# A minibinder against a Lokiarchaeota cytochrome P450

A lone tryptophan lay in a loop of the target, a cytochrome P450 sequence from Candidatus Lokiarchaeota that may represent only one domain. It came just before a helix bearing leucine, isoleucine and tyrosine side chains, and with them formed a nonpolar patch, bordered by glutamates and an exposed strand. A 68-residue minibinder covered this patch with its sheet.

Target sequence: MKTFRKKDGGVIQLINKEKMMDWPVELPLIYIEYIRSERIESYGDAQKEVTKYLNSVLKDVAVPRLIEVLEGKNDEEIINALDRIENIANQNLDMARPIKPYLEDLIGKKNKDIKEKANNILELFRKEERRKELNKRRKKMKEKEDLFMQGKISAEEYADARKKYIEFRDNR

Starting binder: MRVRELEAERPPGYSRVFAMLMEVKGRNYLVRFLVRREGDAIVIKVDIVAVEDEEEAERLAKYALRRR

Folding the sequences together gives this model.
């Protein structure tokens, strides 16, 4: 048992990750969802530590177990795992990031449902990359605007940065 | 993998139970999440029992478990 001591002297006892290695493949994820459904805020001062514990179970147990399923040969199990991975990615894309190479491998599969589901999850990563690039270019354009207003760069330099931002924004 | 929630009898000493029948790779499991609250103490335990079929899971879920 992993013990979390509340500031007022109460305790919370949750299972060690080592004990989960003998569980059925998908039980760690169901366990995480169950503990979250107990309204983590009701754990009082231990709430932050329980959240860290659940994130560690997700990262160190649930995600690796899902990857093992994706590497297997049972298409029905793969489809079910992809549905669970999509849920993880929608809630916290960074937790799903280690799965990305395995999703890319699945695009070459014959099964149309597997290919579609894997691609849908990969699209979440593409959208994140586009948002980050758009924001980066907006910040660059704003920096150039400020420099132009200060007389430190030419109007042409600012106009070029603005054109590049607009071209990227409008081109998808 | 199939997961179906079951009605379960609450074991002595626990304030809540959540029970499910879980099928993974052709094997069936009765899985119970058990919550015990004593004053400021919160203990959450997981009990997993391999079962032959749904009828066994339902039968076992209806009997109170000894605390482990």

All structures and binding outcomes described here were predicted by computer, and none was measured. In each round, a script changed the best design so far, called the incumbent, and the variant was compared with it.

## The charged rim and the nonpolar center

Round 1 introduced R16D, and with it the binder was predicted to bind far less well than the incumbent. Arg16, on the binder's second strand, had formed a salt bridge with Glu38 in a target loop. The variant could not be placed reliably, so its contacts were unknown. A short, negative aspartate presumably traded attraction to the glutamate for repulsion.

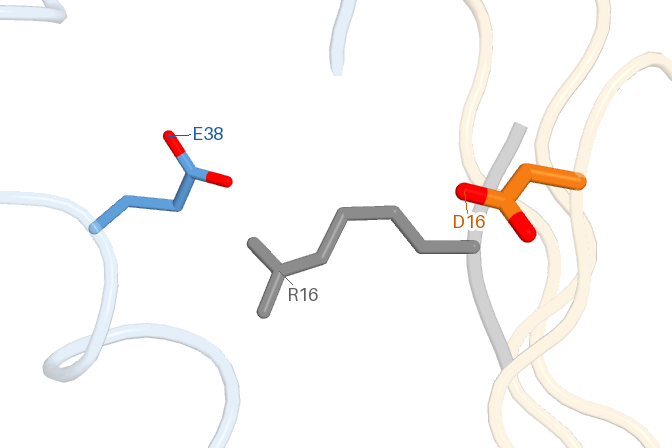
R16D beside target Glu38, with the old side chain in gray, the new one in orange and the target in blue. These views use one predicted model apiece and draw its polar contacts as dashes; a bond that most other predictions lack is treated as absent in the text.

Round 2 tested I44L/V46F, and the computed verdict was strongly destabilizing for binding. On the binder's fourth strand, Ile44 had paired its backbone with target Gln13 and rested against Leu14 and Ile35, while Val46 had met target Ile15, Trp23 and Tyr31. No dependable complex emerged. Shifted branching at one position and added bulk at the other could each have spoiled the fit.

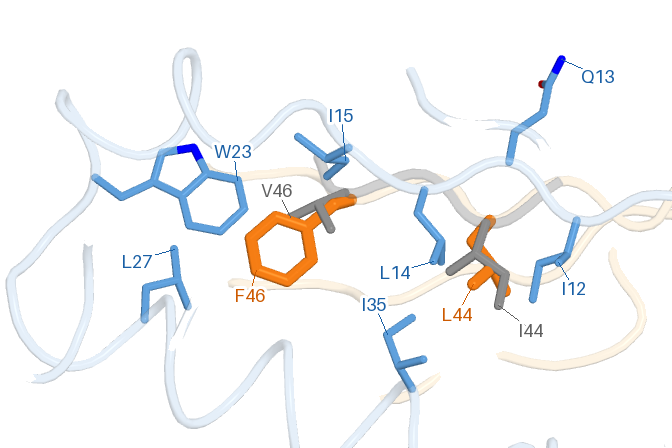
I44L/V46F among target residues including Gln13, Leu14, Ile15, Trp23 and Ile35.

In round 3, modeling suggested that F33W cost the binder much of its affinity. Phe33, on its third strand, had lain along the target helix against Leu27, Ile30, Tyr31 and Tyr34. With tryptophan there, the binder's position became uncertain. The indole preserved aromatic character but was probably too large for the space between sheet and helix.

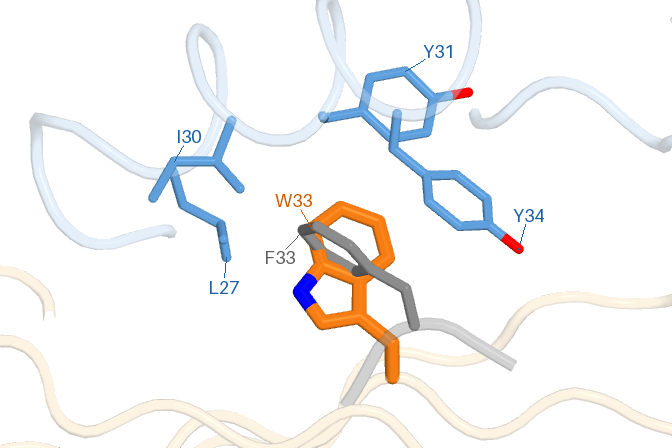
F33W facing target Leu27, Ile30, Tyr31 and Tyr34.

Round 4 brought V46F alone, and predicted affinity worsened. A phenyl ring replaced the compact valine enclosed by target Ile15, Trp23 and Tyr31, and the model found no convincing arrangement, plausibly because of crowding. The loss was smaller than in round 2, hinting that I44L had added harm there, although that change was never tested by itself.

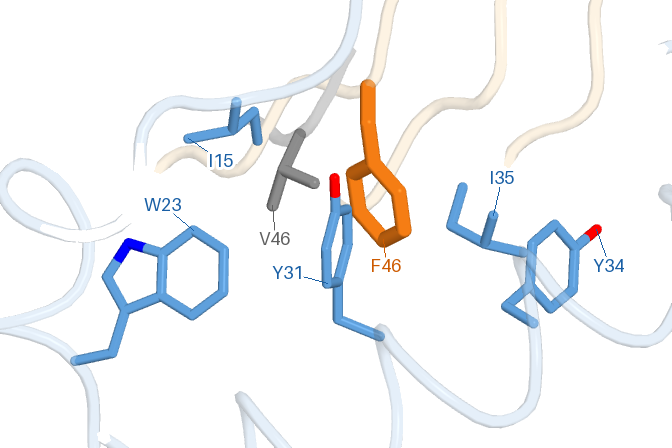
V46F with target Ile15, Trp23, Tyr31, Tyr34 and Ile35.

For V46T, in round 5, the expected consequence for complex formation was a large loss. Threonine has nearly the shape of valine, with a hydroxyl in place of a methyl, yet it too left the complex unresolved. The likely penalty was burial of a polar group against target Ile15, Trp23 and Tyr31. The starting design remained the incumbent.

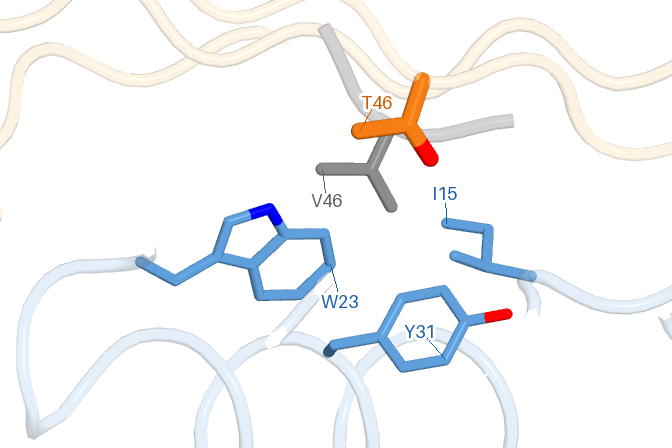
V46T next to target Ile15, Trp23 and Tyr31.

## The paired strands and the helix face

Carrying M20I/I42T, the binder of round 6 showed improved predicted binding and became the incumbent. On its second strand, Ile20 touched target Ile30 as methionine had. On the fourth, Thr42 kept the backbone hydrogen bonds to target Val11 and Gln13 but gave up isoleucine's contacts with Ile12 and Tyr43. Binder Phe33 also lost touch with target Leu27.

These contacts did not explain the gain, and neither change could be credited separately. Both new residues are beta-branched, a shape that generally suits strands, and backbone pairing evidently did not require a nonpolar side chain at position 42.

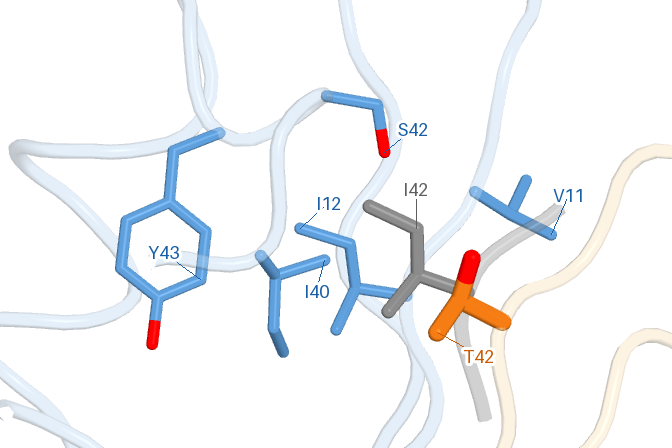
I42T with target Val11, Ile12, Ile40, Ser42 and Tyr43.

The change in round 7, M22Q, was judged by the model to be severely destabilizing for binding. Met22 had reached from the binder's second strand to target Pro24, Glu26, Leu27 and Ile30, where the loop entered the helix. Glutamine yielded no trustworthy placement. It is similar in length, but its amide was probably a poor substitute for a thioether on this largely nonpolar surface.

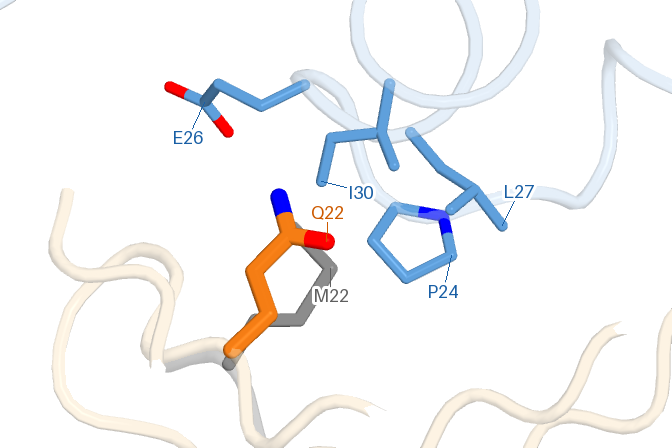
M22Q near target Pro24, Glu26, Leu27 and Ile30.

Round 8 repeated F33W on the new incumbent, and modeling again indicated a steep fall in affinity. Binder Phe33 had been contacting target Ile30, Tyr31 and Tyr34, and its replacement once more left the binding geometry undefined. The changes at positions 20 and 42 had apparently made no room for a larger ring.

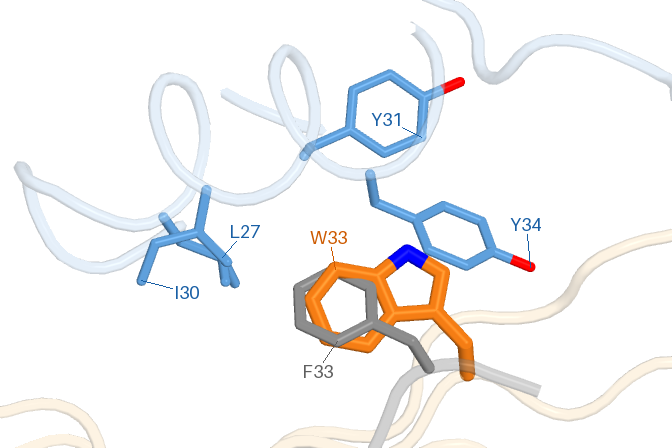
F33W alongside target Leu27, Ile30, Tyr31 and Tyr34.

With M22Y in round 9, computed affinity declined. Binder Tyr22 still met target Pro24 and Glu26, and it hydrogen-bonded to the Glu26 backbone, but methionine's contacts with Leu27 and Ile30 were gone. Elsewhere, binder Lys25 gained a salt bridge to target Glu77, while binder Val24 parted from target Pro24. Taken with M22Q, this suggested that added polarity could not replace flexible nonpolar packing against the helix.

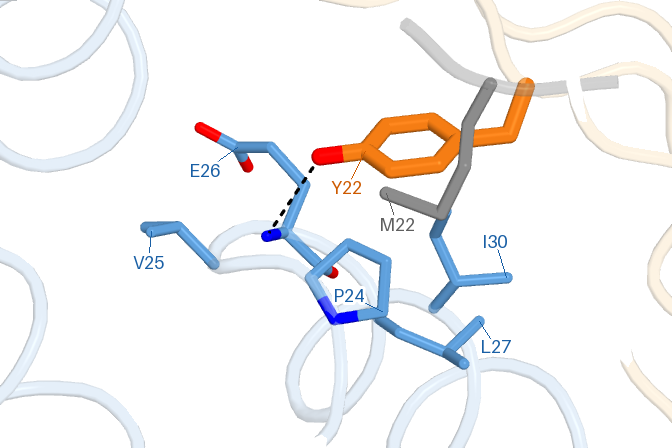
M22Y with target Pro24, Val25, Glu26, Leu27 and Ile30.

## Around target Trp23 and Leu27

Round 10 made the change V46I, whose predicted effect on complex formation was a heavy loss. The incumbent's Val46 sat against target Trp23 and Tyr31, and a single extra carbon was enough to prevent a credible model of the complex. With phenylalanine, threonine and isoleucine all disfavored, the position appeared to select for both small size and nonpolar character.

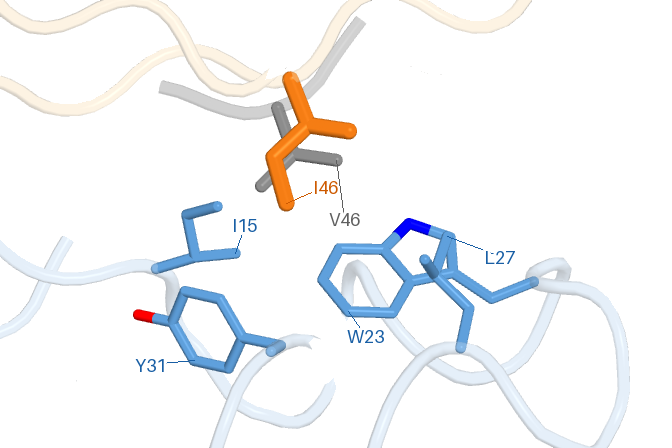
V46I amid target Ile15, Trp23, Leu27 and Tyr31.

Bearing V31I, the binder of round 11 was greatly impaired in modeled binding relative to the incumbent. Val31, on its third strand, had leaned on target Leu27, and where the isoleucine would lie could not be established. As in the preceding round, a conservative enlargement may have propped the sheet away from a closely fitted surface.

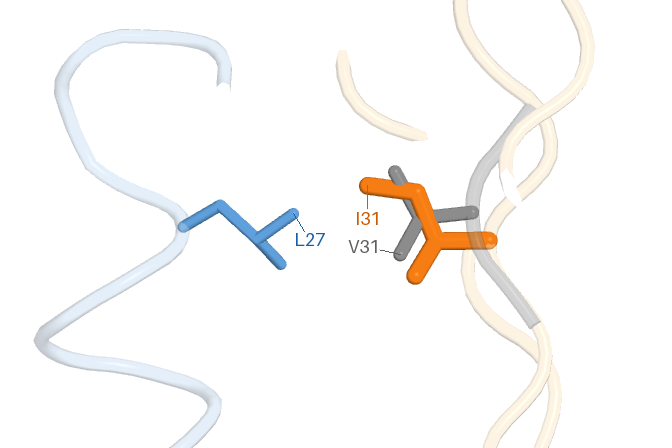
V31I opposite target Leu27.

## The acidic flanks and the helix between them

Round 12 tried M1E, which was predicted to stabilize binding and was carried forward. Met1, in the binder's opening loop, had touched target Glu26, whereas Glu1 made no persistent contact with the target. Its neighbor Arg2, however, gained a salt bridge to target Glu77 and a contact with Asn80. The benefit thus seemed indirect: a negative residue may have moved the terminus away from Glu26 and left the arginine better placed.

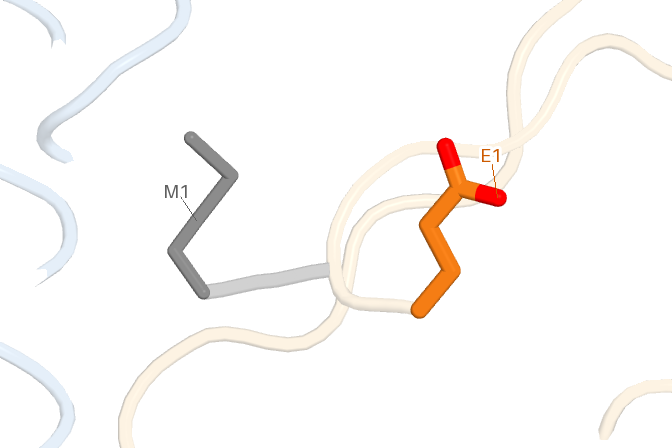
M1E, with the earlier binder superimposed on the new pose and no target residue near enough to be drawn.

Upon R16N/F33L, in round 13, the calculations pointed to a sharp loss of affinity. Binder Arg16 had been paired with target Glu38, and Phe33 with target Ile30, Tyr31 and Tyr34. The variant had no well-defined docking position. Asparagine removed the positive charge and leucine the broad aromatic face, so either change, or both, could have been responsible.

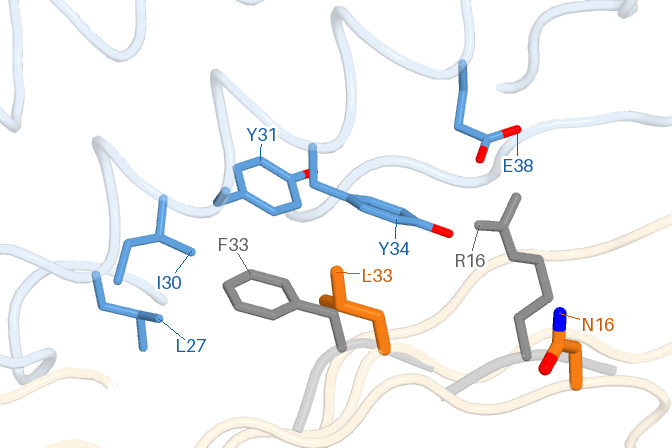
R16N/F33L with target Leu27, Ile30, Tyr31, Tyr34 and Glu38.

## Along the target's exposed strand

Round 14 introduced V43Q, and predicted affinity improved, making this variant the incumbent. Valine, on the binder's fourth strand, had simply rested against target Gln13. Glutamine kept that contact, added a hydrogen bond to it and also reached the target's own Met1. An amide probably helped here because it had a polar partner across the paired strands, unlike the mostly nonpolar surroundings of binder position 22.

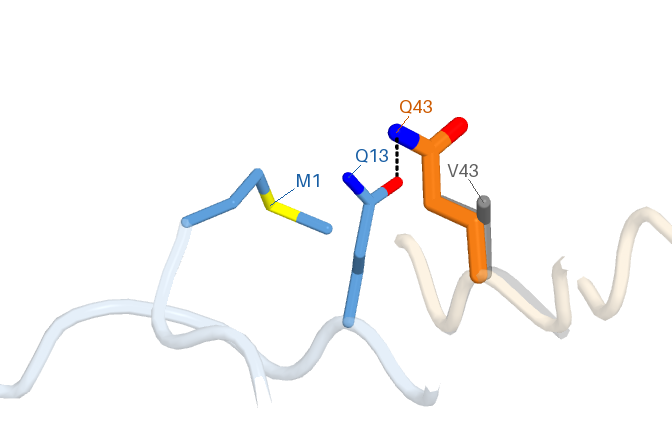
V43Q beside target Met1 and Gln13.

A41L followed in round 15, and its computed consequence for complex formation was a gain, so it too was kept. Ala41, on the binder's fourth strand, had only grazed target Val11, whereas leucine settled against both Val11 and Gln13. The longer side chain plausibly covered surface that alanine had left open.

The charged contacts shifted as well and may have contributed. Binder Arg37 gained a salt bridge with target Glu41. Binder Arg16 exchanged its bridge to target Glu38 for packing against Arg39 and a hydrogen bond to that residue's backbone, so the original ion pair was apparently dispensable.

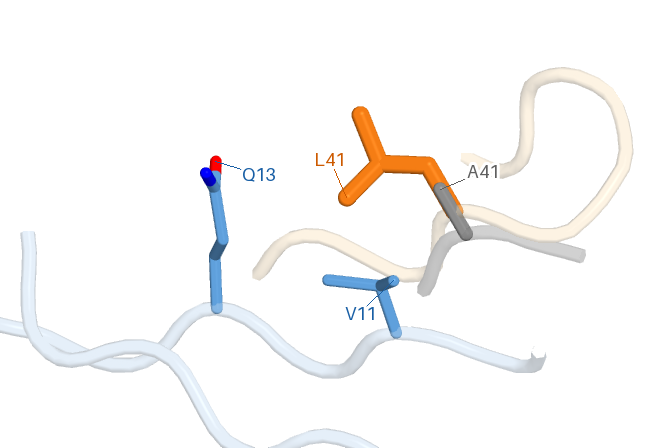
A41L across from target Val11 and Gln13.

## From the strand to target Pro24 and Ile30

With Q43L/I48T, the binder of round 16 was expected to bind much more weakly than the incumbent. Binder Gln43 had hydrogen-bonded to target Gln13, and Ile48, farther along the fourth strand, had nestled against target Trp23, Pro24 and Leu27. No reliable structure of the complex was obtained. Leucine could not supply the side-chain hydrogen bond, and threonine brought a hydroxyl to a nonpolar patch, but these possible costs could not be separated.

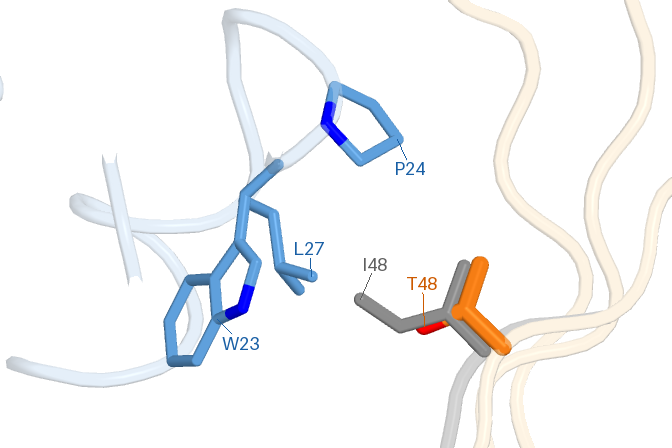
I48T near target Trp23, Pro24 and Leu27, with the variant superimposed on the earlier design's pose.

In round 17 the change was Y29Q, and the modeled verdict was strongly destabilizing for binding. Tyr29, on the binder's third strand, had lain against target Pro24, which glutamine scarcely reached. Binder Lys25 also lost its contact with target Glu77. Aromatic rings often pack favorably with proline, and this one may have steadied the end of the sheet, though the visible differences were modest for so large an effect.

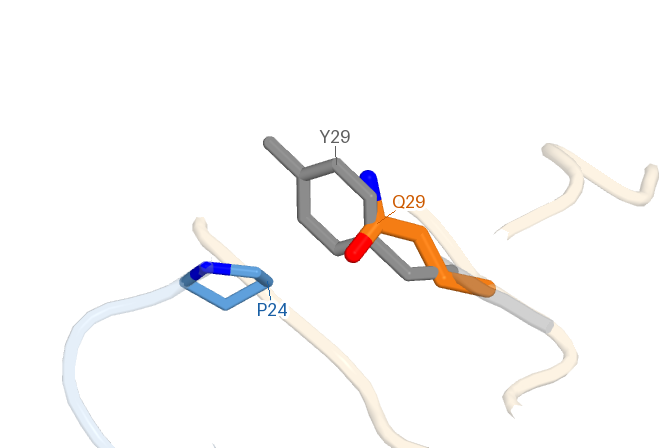
Y29Q next to target Pro24.

Modeling of I20V in round 18 suggested that the binder retained roughly the same affinity, and the incumbent stayed in place. The shorter side chain on the second strand no longer held steady contact with target Ile30, and binder Met22 lost its contact with that residue too. Reaching Ile30 from position 20 therefore seemed to matter little.

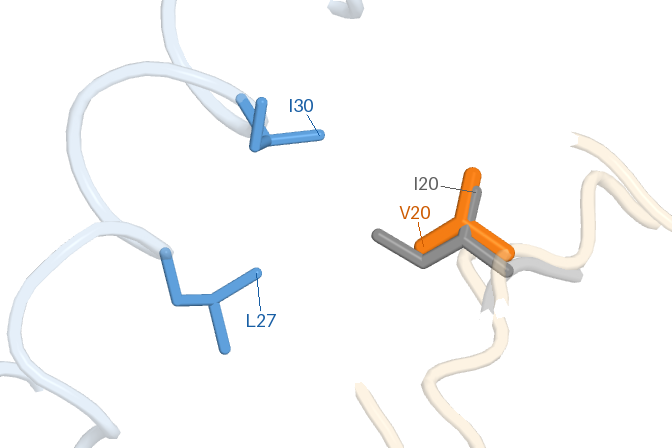
I20V with target Leu27 and Ile30.

## The interface as a whole

The best design was the one from round 15. It carried M1E/M20I/A41L/I42T/V43Q, had a confidently modeled interface and was predicted to bind far better than the starting binder.

Final binder: ERVRELEAERPPGYSRVFAILMEVKGRNYLVRFLVRREGDLTQIKVDIVAVEDEEEAERLAKYALRRR

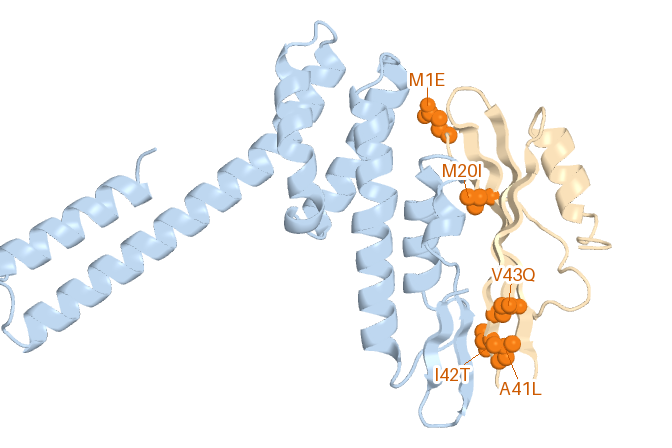
The whole final complex, with the target in pale blue, the binder in pale orange and the side chains that differ from the start as orange spheres.

The predictions favored a sheet with a closely fitted nonpolar center. On the binder, that meant a small valine at 46 against target Trp23 and Tyr31, another at 31 against Leu27, phenylalanine at 33 along the helix, flexible methionine at 22 and an aromatic ring at 29 against Pro24. Binder Ile44 and Ile48 completed this surface, although each was changed only alongside another residue. Position 20 accepted either isoleucine or valine.

Room for predicted improvement lay around the edges. There the models favored backbone pairing with target Val11 and Gln13, supported by a larger nonpolar side chain at binder position 41 and a hydrogen-bonding amide at 43. Glutamate was preferred to methionine at position 1. In the best design, binder Arg2 paired with target Glu26 and Glu77, Arg37 paired with target Glu41, and Arg16 held the backbone of target Arg39. The predictions argued against extra bulk at binder positions 31, 33 and 46, polar replacements at 22 and 46, removal of the ring at 29 and a negative charge at 16.